# Mutations in a minibinder against a nitrogen regulatory protein

The binder covered a surface of a Chitinibacteraceae nitrogen regulatory protein formed by helices, adjoining loops and strand residues. Nonpolar side chains made up much of this patch, with charged groups around its rim. All structures were predicted, and the binding outcomes were computed from them rather than measured.

Target sequence: MVTHPMNIAELIKPETILLDLNVSTRNRLFEEIARKLEQQYGLNRDQIVKSLIAREELGSTALGLGMALPHARLKGLTEAKAVYVRTTLALPFDAPDGKPVSHVLALLVPERATEAHLQLLASVAQLFSDQDFRQRLRSCATPDAVYQLFQTSAQA

Starting binder, a 64-residue minibinder: SDEEEEKLLVIEIIYRILKIFFEDEEELSEEIEEFIEQLMEASDPEDLIKAFKKFVKKLKRKRQ

Backbone model:
């Protein structure tokens, strides 16, 4: 299997967008992300939660500017999966800029991730580095609006 | 200044993404650090993303 998404927009779907999620801790956030991935893709919820927590314990995945990129390698996964979350209240995440996080892009990647992930990562860096994109993302009222924003902003 | 602050934030995002996904590849650690030092010398946030994309392509070629 050599078919890999080259762009984050290919992974984002309305069904894996969680807006105004009411959680107060990072672990609860990971539980809700895993629940959505189980619901949408039949993935093992407990495996996902444990993997996300274990990765986060090695060092925070917060990027700064209220954003985090929690991720984990998952056995049995053939293609990367993503969940976008905006929380009602910003969470402590040990960010490098000391700010709490309310925008989360979670990535589950195959155990044998390759150079294709580099292109995916470049697309994430491009979007999150764009101030206009970040501002528009904060204003989205629906999963469809978020989906459309990713589609129109994440171009090659 | 606001422009320098934005530049540093973009560099931090790039660095965090590289470290997050290549933490287990010690061979690349020195190349990543060198690349980040080069980004610190750049003037324009748009140049940072272009440089990052070129760096990613360079890494793909070396692994062929």
């Amino acid at each position: 299997m050599v078919t890999h998404p080259m762009n984050i927009a290919e992974l984002i779907k309305p069904e894996t967008i969680l807006l105004d999620l009411n959680v107060s801790t990072r672990n609860r956030l990971f539980e809700e992300i895993a629940r959505k991935l189980e619901q949408q893709y039949g993935l093992n919820r407990d495996q996902i939660v444990k993997s996300l927590i274990a990765r986060e314990e090695l060092g925070s995945t917060a990027l700064g500017l209220g954003m985090a990129l929690p991720h984990a390698r998952l056995k049995g996964l053939t293609e990367a999966k993503a969940v976008y979350v905006r929380t009602t209240l910003a969470l402590p995440f040990d960010a490098p800029d000391g700010k709490p996080v309310s925008h989360v892009l979670a990535l589950l990647v195959p155990e044998r991730a390759t150079e294709a992930h580099l292109q995916l990562l470049a697309s994430v860096a491009q979007l999150f580095s764009d101030q206009d994109f970040r501002q528009r993302l904060r204003s989205c009222a629906t999963p469809d609006a978020v989906y459309q924003l990713f589609q129109t902003s994440a171009q090659a | 200044s606001d422009e320098e602050e934005e530049k540093l934030l973009v560099i931090e995002i790039i660095y965090r993404i590289l470290k997050i996904f290549f933490e287990d590849e010690e061979e690349l650690s020195e190349e990543i650090e060198e690349f980040i030092e080069q980004l610190m010398e750049a003037s324009d946030p748009e140049d940072l993303i272009k440089a990052f994309k070129k760096f990613v392509k360079k890494l793909k070629r070396k692994r062929q």

The binder presented its first and third helices to the target. Each variant was compared with its parent, the best design up to that point.

## Arg16 to Tyr and Ile17 to Val

With Arg16 to Tyr and Ile17 to Val, predicted binding went down. In the parent's first helix, Arg16 hydrogen-bonded to the backbone of target Ser60 and Ala62, while Ile17 lay against target Leu121 and Ala125. Tyrosine lacks arginine's multiple donors and valine has less reach than isoleucine, but the variant could not be placed reliably, leaving the cause uncertain.

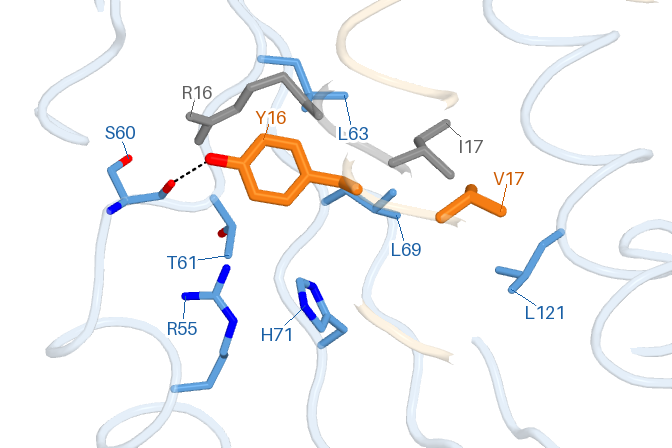
Arg16 to Tyr and Ile17 to Val near target Ser60, Leu63 and Leu121, with old side chains gray, new ones orange and target residues blue. Here and below, any dashes link polar atoms that lie close in one sampled model; only those that persist from model to model count as bonds in the text.

## Ile20 to Thr, Glu23 to Gln and Lys60 to Glu

After Ile20 to Thr, Glu23 to Gln and Lys60 to Glu, the parent remained the better predicted binder. Ile20 had touched target Thr61 and His71, loop residue Glu23 had paired with target Arg55, and Lys60 had met target Glu115. No dependable pose emerged; reduced nonpolar packing or repulsion from Glu115 may have contributed.

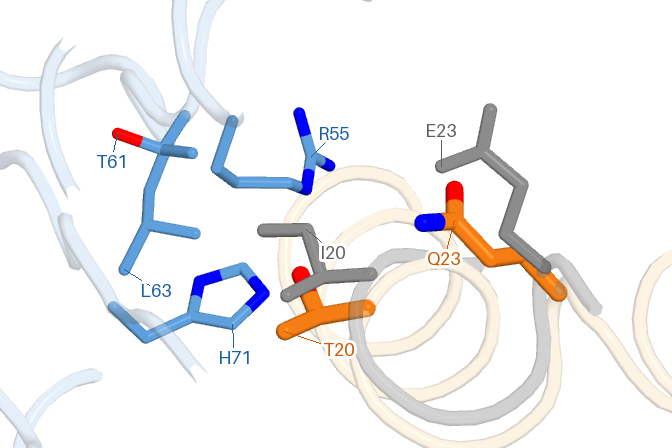
Ile20 to Thr and Glu23 to Gln, overlaid on the parent's pose, near target Arg55, Thr61 and His71.

## Ile20 to Val and Phe21 to Tyr

Ile20 to Val with Phe21 to Tyr was likely a setback for binding. Both first-helix residues had contacted target His71, and Phe21 also reached target Leu121. The pose became uncertain, perhaps because valine filled less space or the added hydroxyl was poorly accommodated.

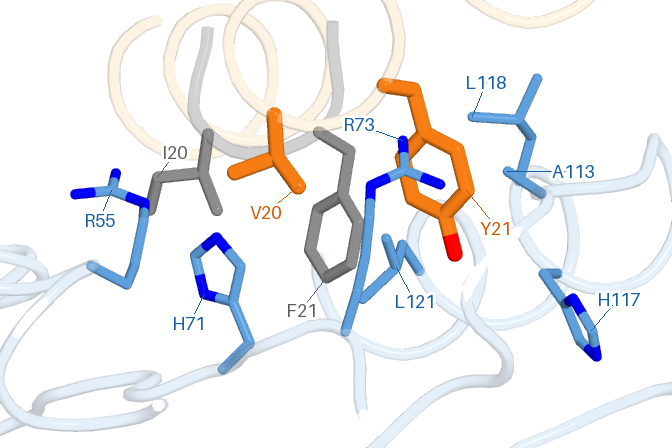
Ile20 to Val and Phe21 to Tyr near target His71, Leu118 and Leu121.

## Glu6 to Thr, Glu12 to His and Phe52 to Asn

Judged against the parent, the variant with Glu6 to Thr, Glu12 to His and Phe52 to Asn had a looser predicted hold. Glu6 had formed a salt bridge with target Arg134, while Glu12 only grazed the target. Phe52, in the third helix, had covered target Ala122 and Ala125, a nonpolar patch plausibly ill suited to asparagine. The model gave no trustworthy placement.

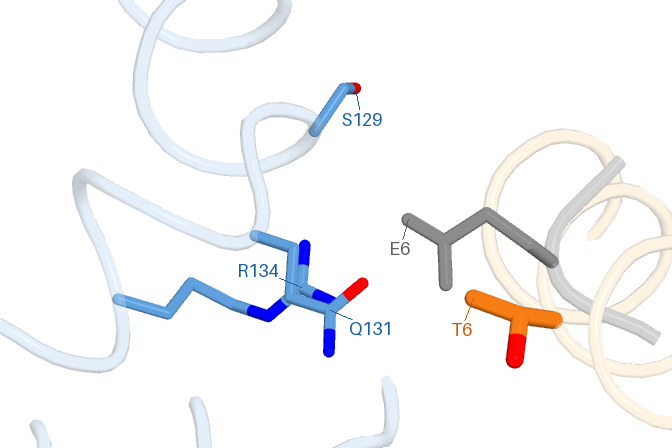
Glu6 to Thr, overlaid on the parent's pose, near target Ser129 and Arg134.

## Leu9 to Asp and Ile13 to Met

Leu9 to Asp with Ile13 to Met improved predicted affinity. Asp9 kept leucine's contact with target Leu65. Where Ile13 had met only target Leu63, the longer, flexible methionine also reached Leu65, Phe128 and Ser129. This wider packing was a plausible, though unisolated, source of the gain. Both mutations were carried forward.

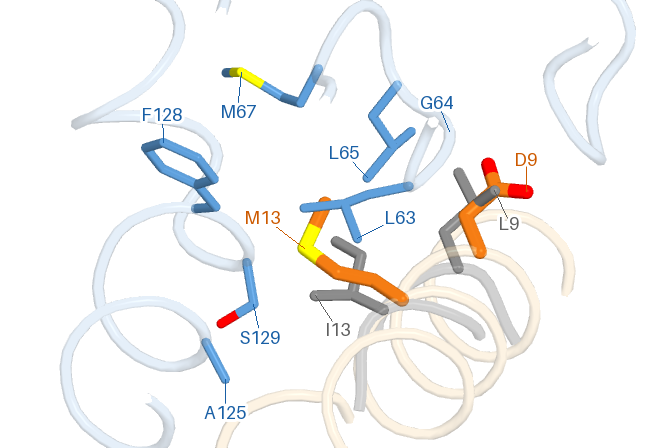
Leu9 to Asp and Ile13 to Met near target Leu63, Leu65 and Phe128.

## Glu12 to Gln and Phe52 to Trp

Applied to the new parent, Glu12 to Gln and Phe52 to Trp yielded a far looser predicted binder. Glu12 had rested on target Pro96, and Phe52 on target Ala122 and Ala125. Tryptophan may have been too bulky against that helix, although no reliable pose was available to show it.

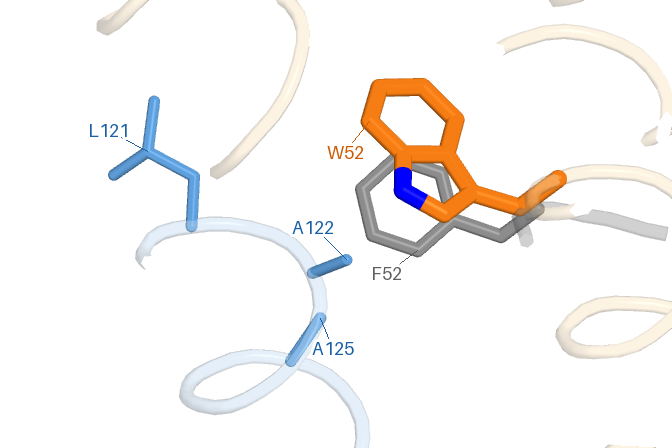
Phe52 to Trp, overlaid on the parent's pose, near target Leu121, Ala122 and Ala125.

## Ile17 to Leu and Lys60 to His

For Ile17 to Leu with Lys60 to His, predicted binding was flat. Leucine preserved the contacts with target Leu63, Leu121 and Ala125. His60 added a hydrogen bond to target Glu115 and touched Leu118, but losses elsewhere, including Met13 against target Leu65, may have offset this. The parent was kept.

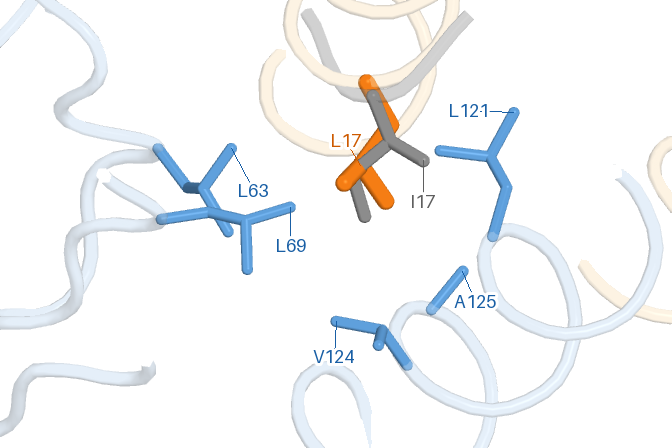
Ile17 to Leu near target Leu63, Leu121 and Ala125.

## Glu12 to Met and Arg16 to Leu

With Glu12 to Met and Arg16 to Leu, the parent was expected to remain the better binder. The variant docked differently: Met12 lay on target Leu118 instead of Pro96, and Leu16 on target Leu121, Ala122 and Ala125. Leucine cannot make arginine's side-chain hydrogen bonds to the target loop, and the new packing apparently did not compensate.

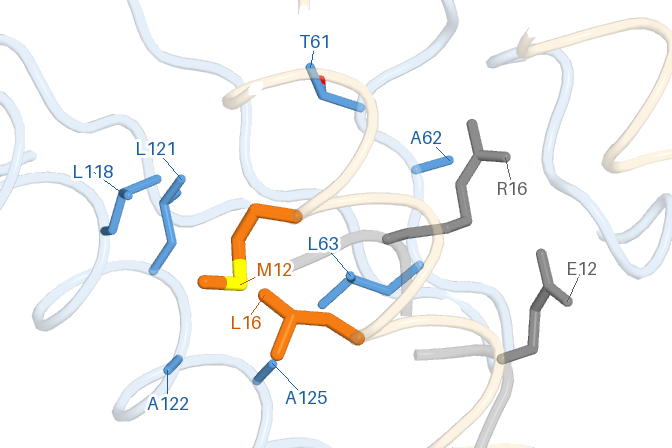
Glu12 to Met and Arg16 to Leu with target Ala62, Leu63, Leu118 and Leu121.

## Ile17 to Leu and Asp24 to Gly

Ile17 to Leu with Asp24 to Gly likely made little difference to binding. Leu17 retained target Leu63 and Ala125 but lost Leu121, while glycine removed a marginal loop contact with target Arg73. Binder Phe21 gained target Thr114 and Glu115. Neither mutation was adopted from this variant.

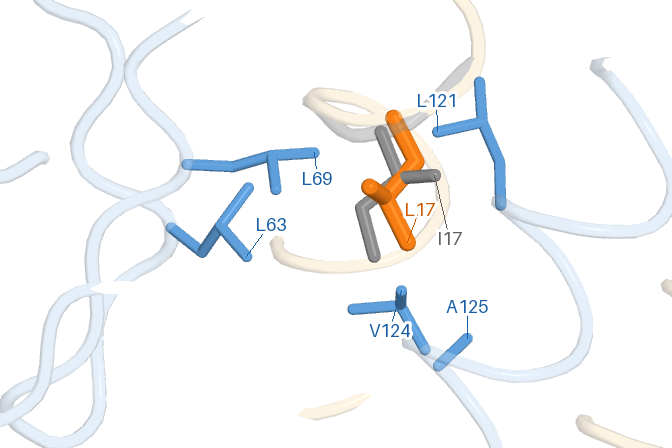
Ile17 to Leu near target Leu63, Val124 and Ala125.

## Arg16 to Glu and Glu23 to Gln

Relative to the parent, Arg16 to Glu with Glu23 to Gln loosened the modelled hold, and no pose was well supported. Glutamine removed the charge paired with target Arg55. Glutamate could not donate arginine's hydrogen bonds to the target backbone at Ser60 and Ala62, arguably the greater loss.

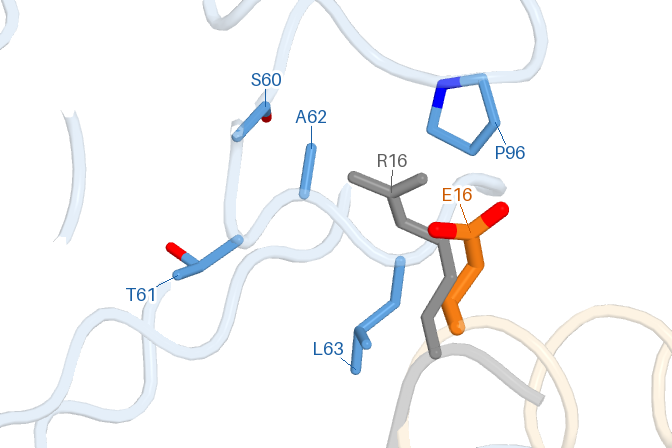
Arg16 to Glu near target Ser60, Ala62 and Pro96.

## Phe21 to Ala and Glu23 to Ala

Phe21 to Ala with Glu23 to Ala left predicted affinity about as it was. Phe21 had covered target His117, Leu118 and Leu121, whereas alanine only brushed the leucines. The salt bridge to target Arg55 also disappeared. Neither the ring nor that bridge therefore seemed essential, but the parent was retained.

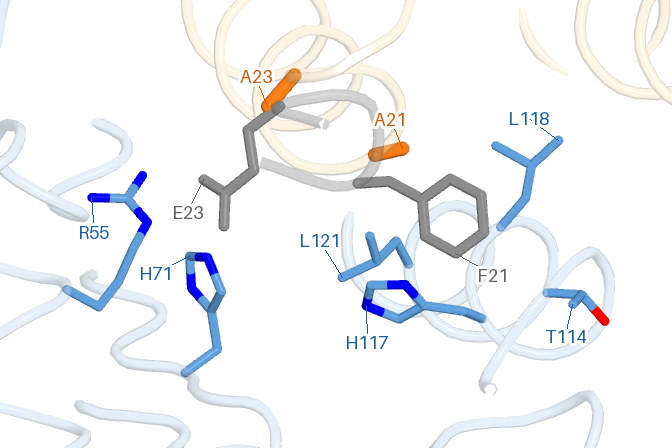
Phe21 to Ala and Glu23 to Ala near target Arg55, His117 and Leu121.

## Glu12 to Pro and Glu23 to Arg

Introducing Glu12 to Pro and Glu23 to Arg produced a much looser predicted binder, with no credible pose. The glutamates had contacted target Pro96 and Arg55, respectively. Proline may have disrupted the first helix, since it lacks a backbone amide hydrogen; the effect of Arg23 could not be separated.

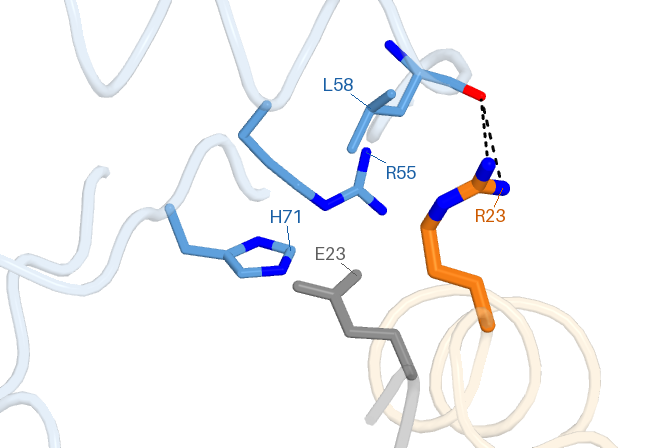
Glu23 to Arg near target Arg55, Leu58 and His71.

## Phe21 to Ala and Asp24 to Gly

With Phe21 to Ala and Asp24 to Gly, predicted binding went up. Ala21 kept only target Leu121 among the ring's partners, and Gly24 had no stable contact. Elsewhere, binder Ile14 reached target Ser129 and Ile17 reached target Val124, so the smaller residues may have let the helix settle differently. Each mutation had appeared in a neutral variant, suggesting that context mattered. Both were carried forward.

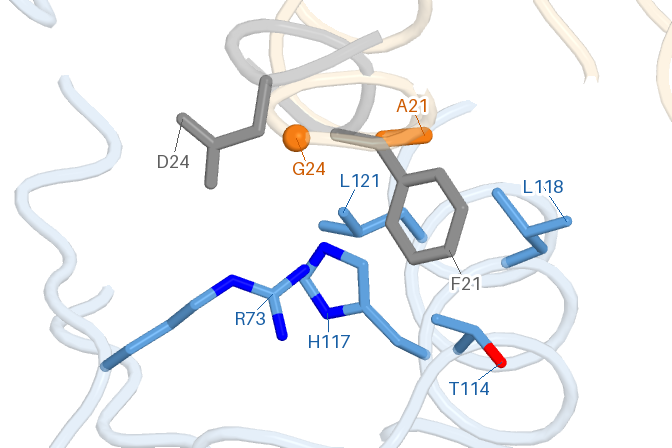
Phe21 to Ala and Asp24 to Gly near target Arg73, Leu118 and Leu121.

## Arg16 to Val and Phe52 to Ile

After Arg16 to Val and Phe52 to Ile, the parent was by far the better predicted binder. Val16 still touched target Leu63 but lost Pro96 and the hydrogen bond to Ala62. Ile52 made no lasting contact where phenylalanine had spanned target Leu121, Ala122 and Ala125. Both replacements were probably too short.

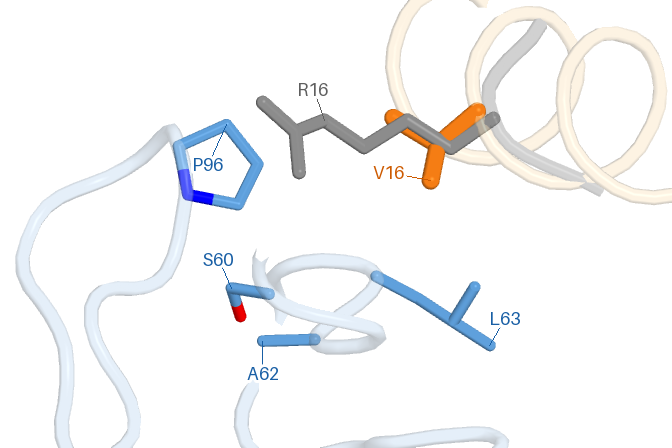
Arg16 to Val near target Ala62, Leu63 and Pro96.

## Val56 to Leu and Lys60 to His

Val56 to Leu with Lys60 to His was likely an improvement in binding. In the third helix, Leu56 kept target Leu118 and exchanged Gln119 for Ala122. Lys60 had scarcely reached the target, whereas His60 hydrogen-bonded to target Glu115 and rested on Leu118. Fuller coverage of this helix may have outweighed the loss of binder Arg16's bond to target Ala62. Both mutations joined the parent.

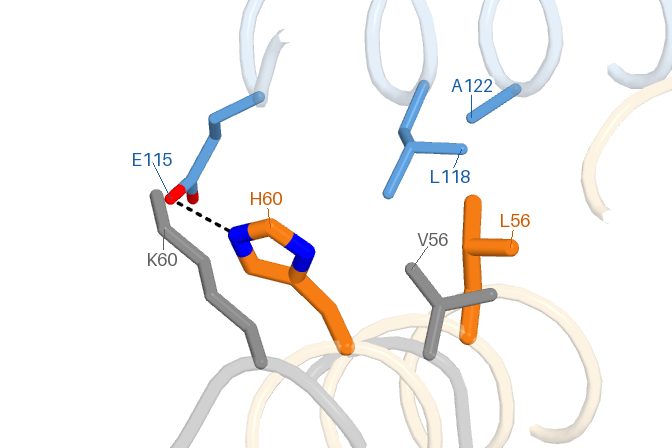
Val56 to Leu and Lys60 to His near target Glu115, Leu118 and Ala122, with the parent overlaid on the new pose.

## Met13 to Leu, Ile17 to Phe and His60 to Thr

Compared with the parent, Met13 to Leu, Ile17 to Phe and His60 to Thr gave a far looser predicted hold. Leu13 gained target Ala125, but both it and Phe17 lost target Leu63, and Phe17 also lost Val124. Thr60 kept target Leu118 without the bond to Glu115. Weaker packing between the target's loop and helix was one likely cause.

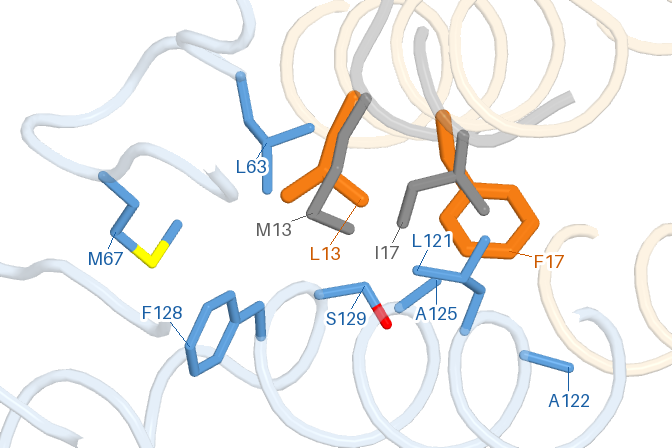
Met13 to Leu and Ile17 to Phe near target Leu63, Ala125 and Phe128.

## Val10 to Leu, Glu23 to Lys and Ile49 to Leu

Together, Val10 to Leu, Glu23 to Lys and Ile49 to Leu improved predicted affinity. The pose shifted: Leu10 added target Ala125 to its Ser129 contact, while Leu49 kept target Gln126 but lost Ser129. Lys23 gave up glutamate's bonds to target Arg55 and His71, packing instead against Arg55 and Leu58, presumably through its hydrocarbon stem. Binder Ile20 gained target Thr61, Leu63 and a backbone hydrogen bond with Arg55, although Glu6 lost its salt bridge to target Arg134. All three were retained, with no single one identifiable as the cause.

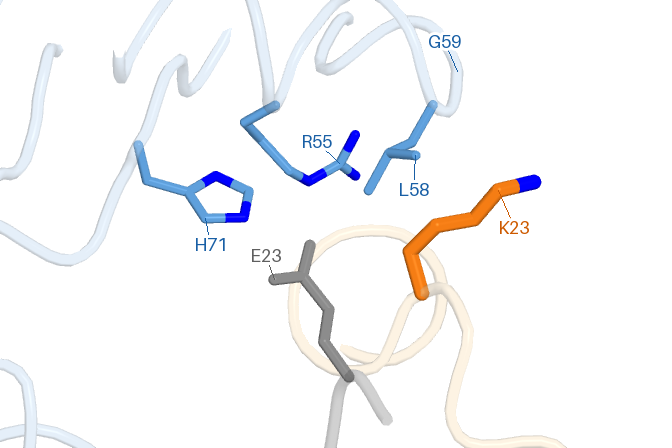
Glu23 to Lys near target Arg55, Leu58 and His71.

## Ile17 to Leu, Asp44 to Ser and Lys53 to Arg

Applying Ile17 to Leu, Asp44 to Ser and Lys53 to Arg yielded a predicted binder equivalent to the parent, which was kept. Leu17 lost target Leu121, while Arg53 added a hydrogen bond to target Gln119. Loop position 44 stayed clear of the interface.

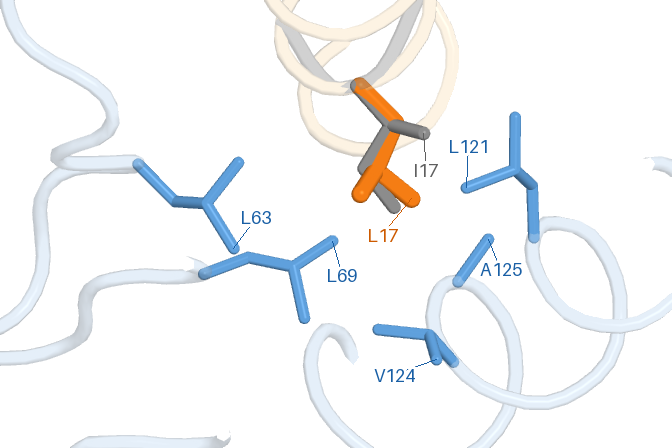
Ile17 to Leu near target Leu63, Leu121 and Val124.

## Asp9 to Lys, Leu10 to Val and Leu49 to Asp

For Asp9 to Lys, Leu10 to Val and Leu49 to Asp, predicted binding fell sharply and the pose was unresolved. Asp9 had only skimmed target Ser129, but Leu10 had covered target Ala125 and Ser129, and Leu49 target Gln126. Shortening one leucine and replacing the other with a charged residue may have undone this packing.

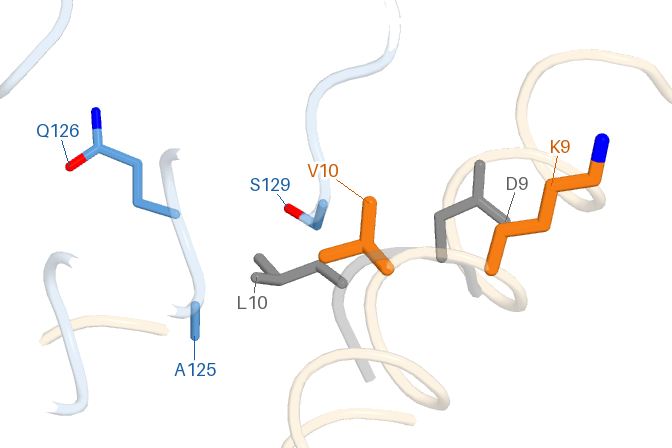
Asp9 to Lys and Leu10 to Val, overlaid on the parent's pose, near target Ala125, Gln126 and Ser129.

## The resulting design

The best design carried Asp9, Leu10, Met13, Ala21, Lys23, Gly24, Leu49, Leu56 and His60. It was predicted to bind far better than the starting binder, with a confidently modelled interface.

Final sequence: SDEEEEKLDLIEMIYRILKIAFKGEEELSEEIEEFIEQLMEASDPEDLLKAFKKFLKKLHRKRQ

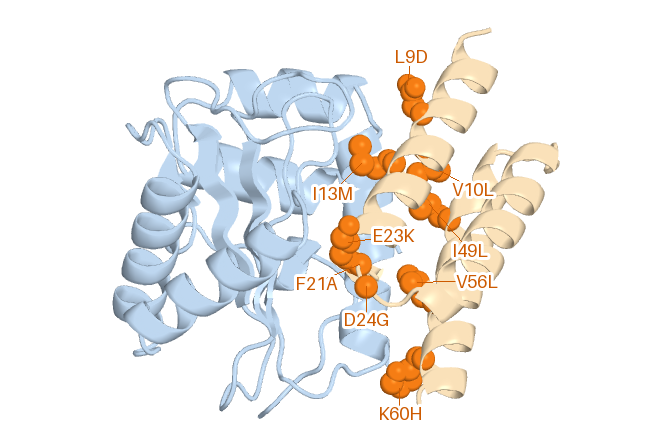
The final complex, with the target pale blue, the binder pale orange and side chains that differ from the start as orange spheres.

## What the predictions favored

The predictions favored nonpolar packing across target Leu63 and the helix from Leu118 to Ser129. In the binder's first helix, this meant leucine at 10, flexible methionine at 13, isoleucine or leucine at 17, and isoleucine at 20 against target Thr61, Leu69 and His71. The third helix contributed Leu49, Phe52 and Leu56. Polar support came from binder Arg16, finally bonded to the backbone of target Leu63, and His60 beside target Glu115. Small residues sufficed at 21 and 24, and position 23 needed no acid.

Every variant that replaced binder Glu12, Arg16, Ile20 or Phe52 had weaker predicted binding, as did those with valine or phenylalanine at 17 or aspartate at 49. The predictions thus argued against these changes, especially a helical proline or a side chain at 52 larger or smaller than phenylalanine. Because mutations always came in groups, these preferences remained inferences.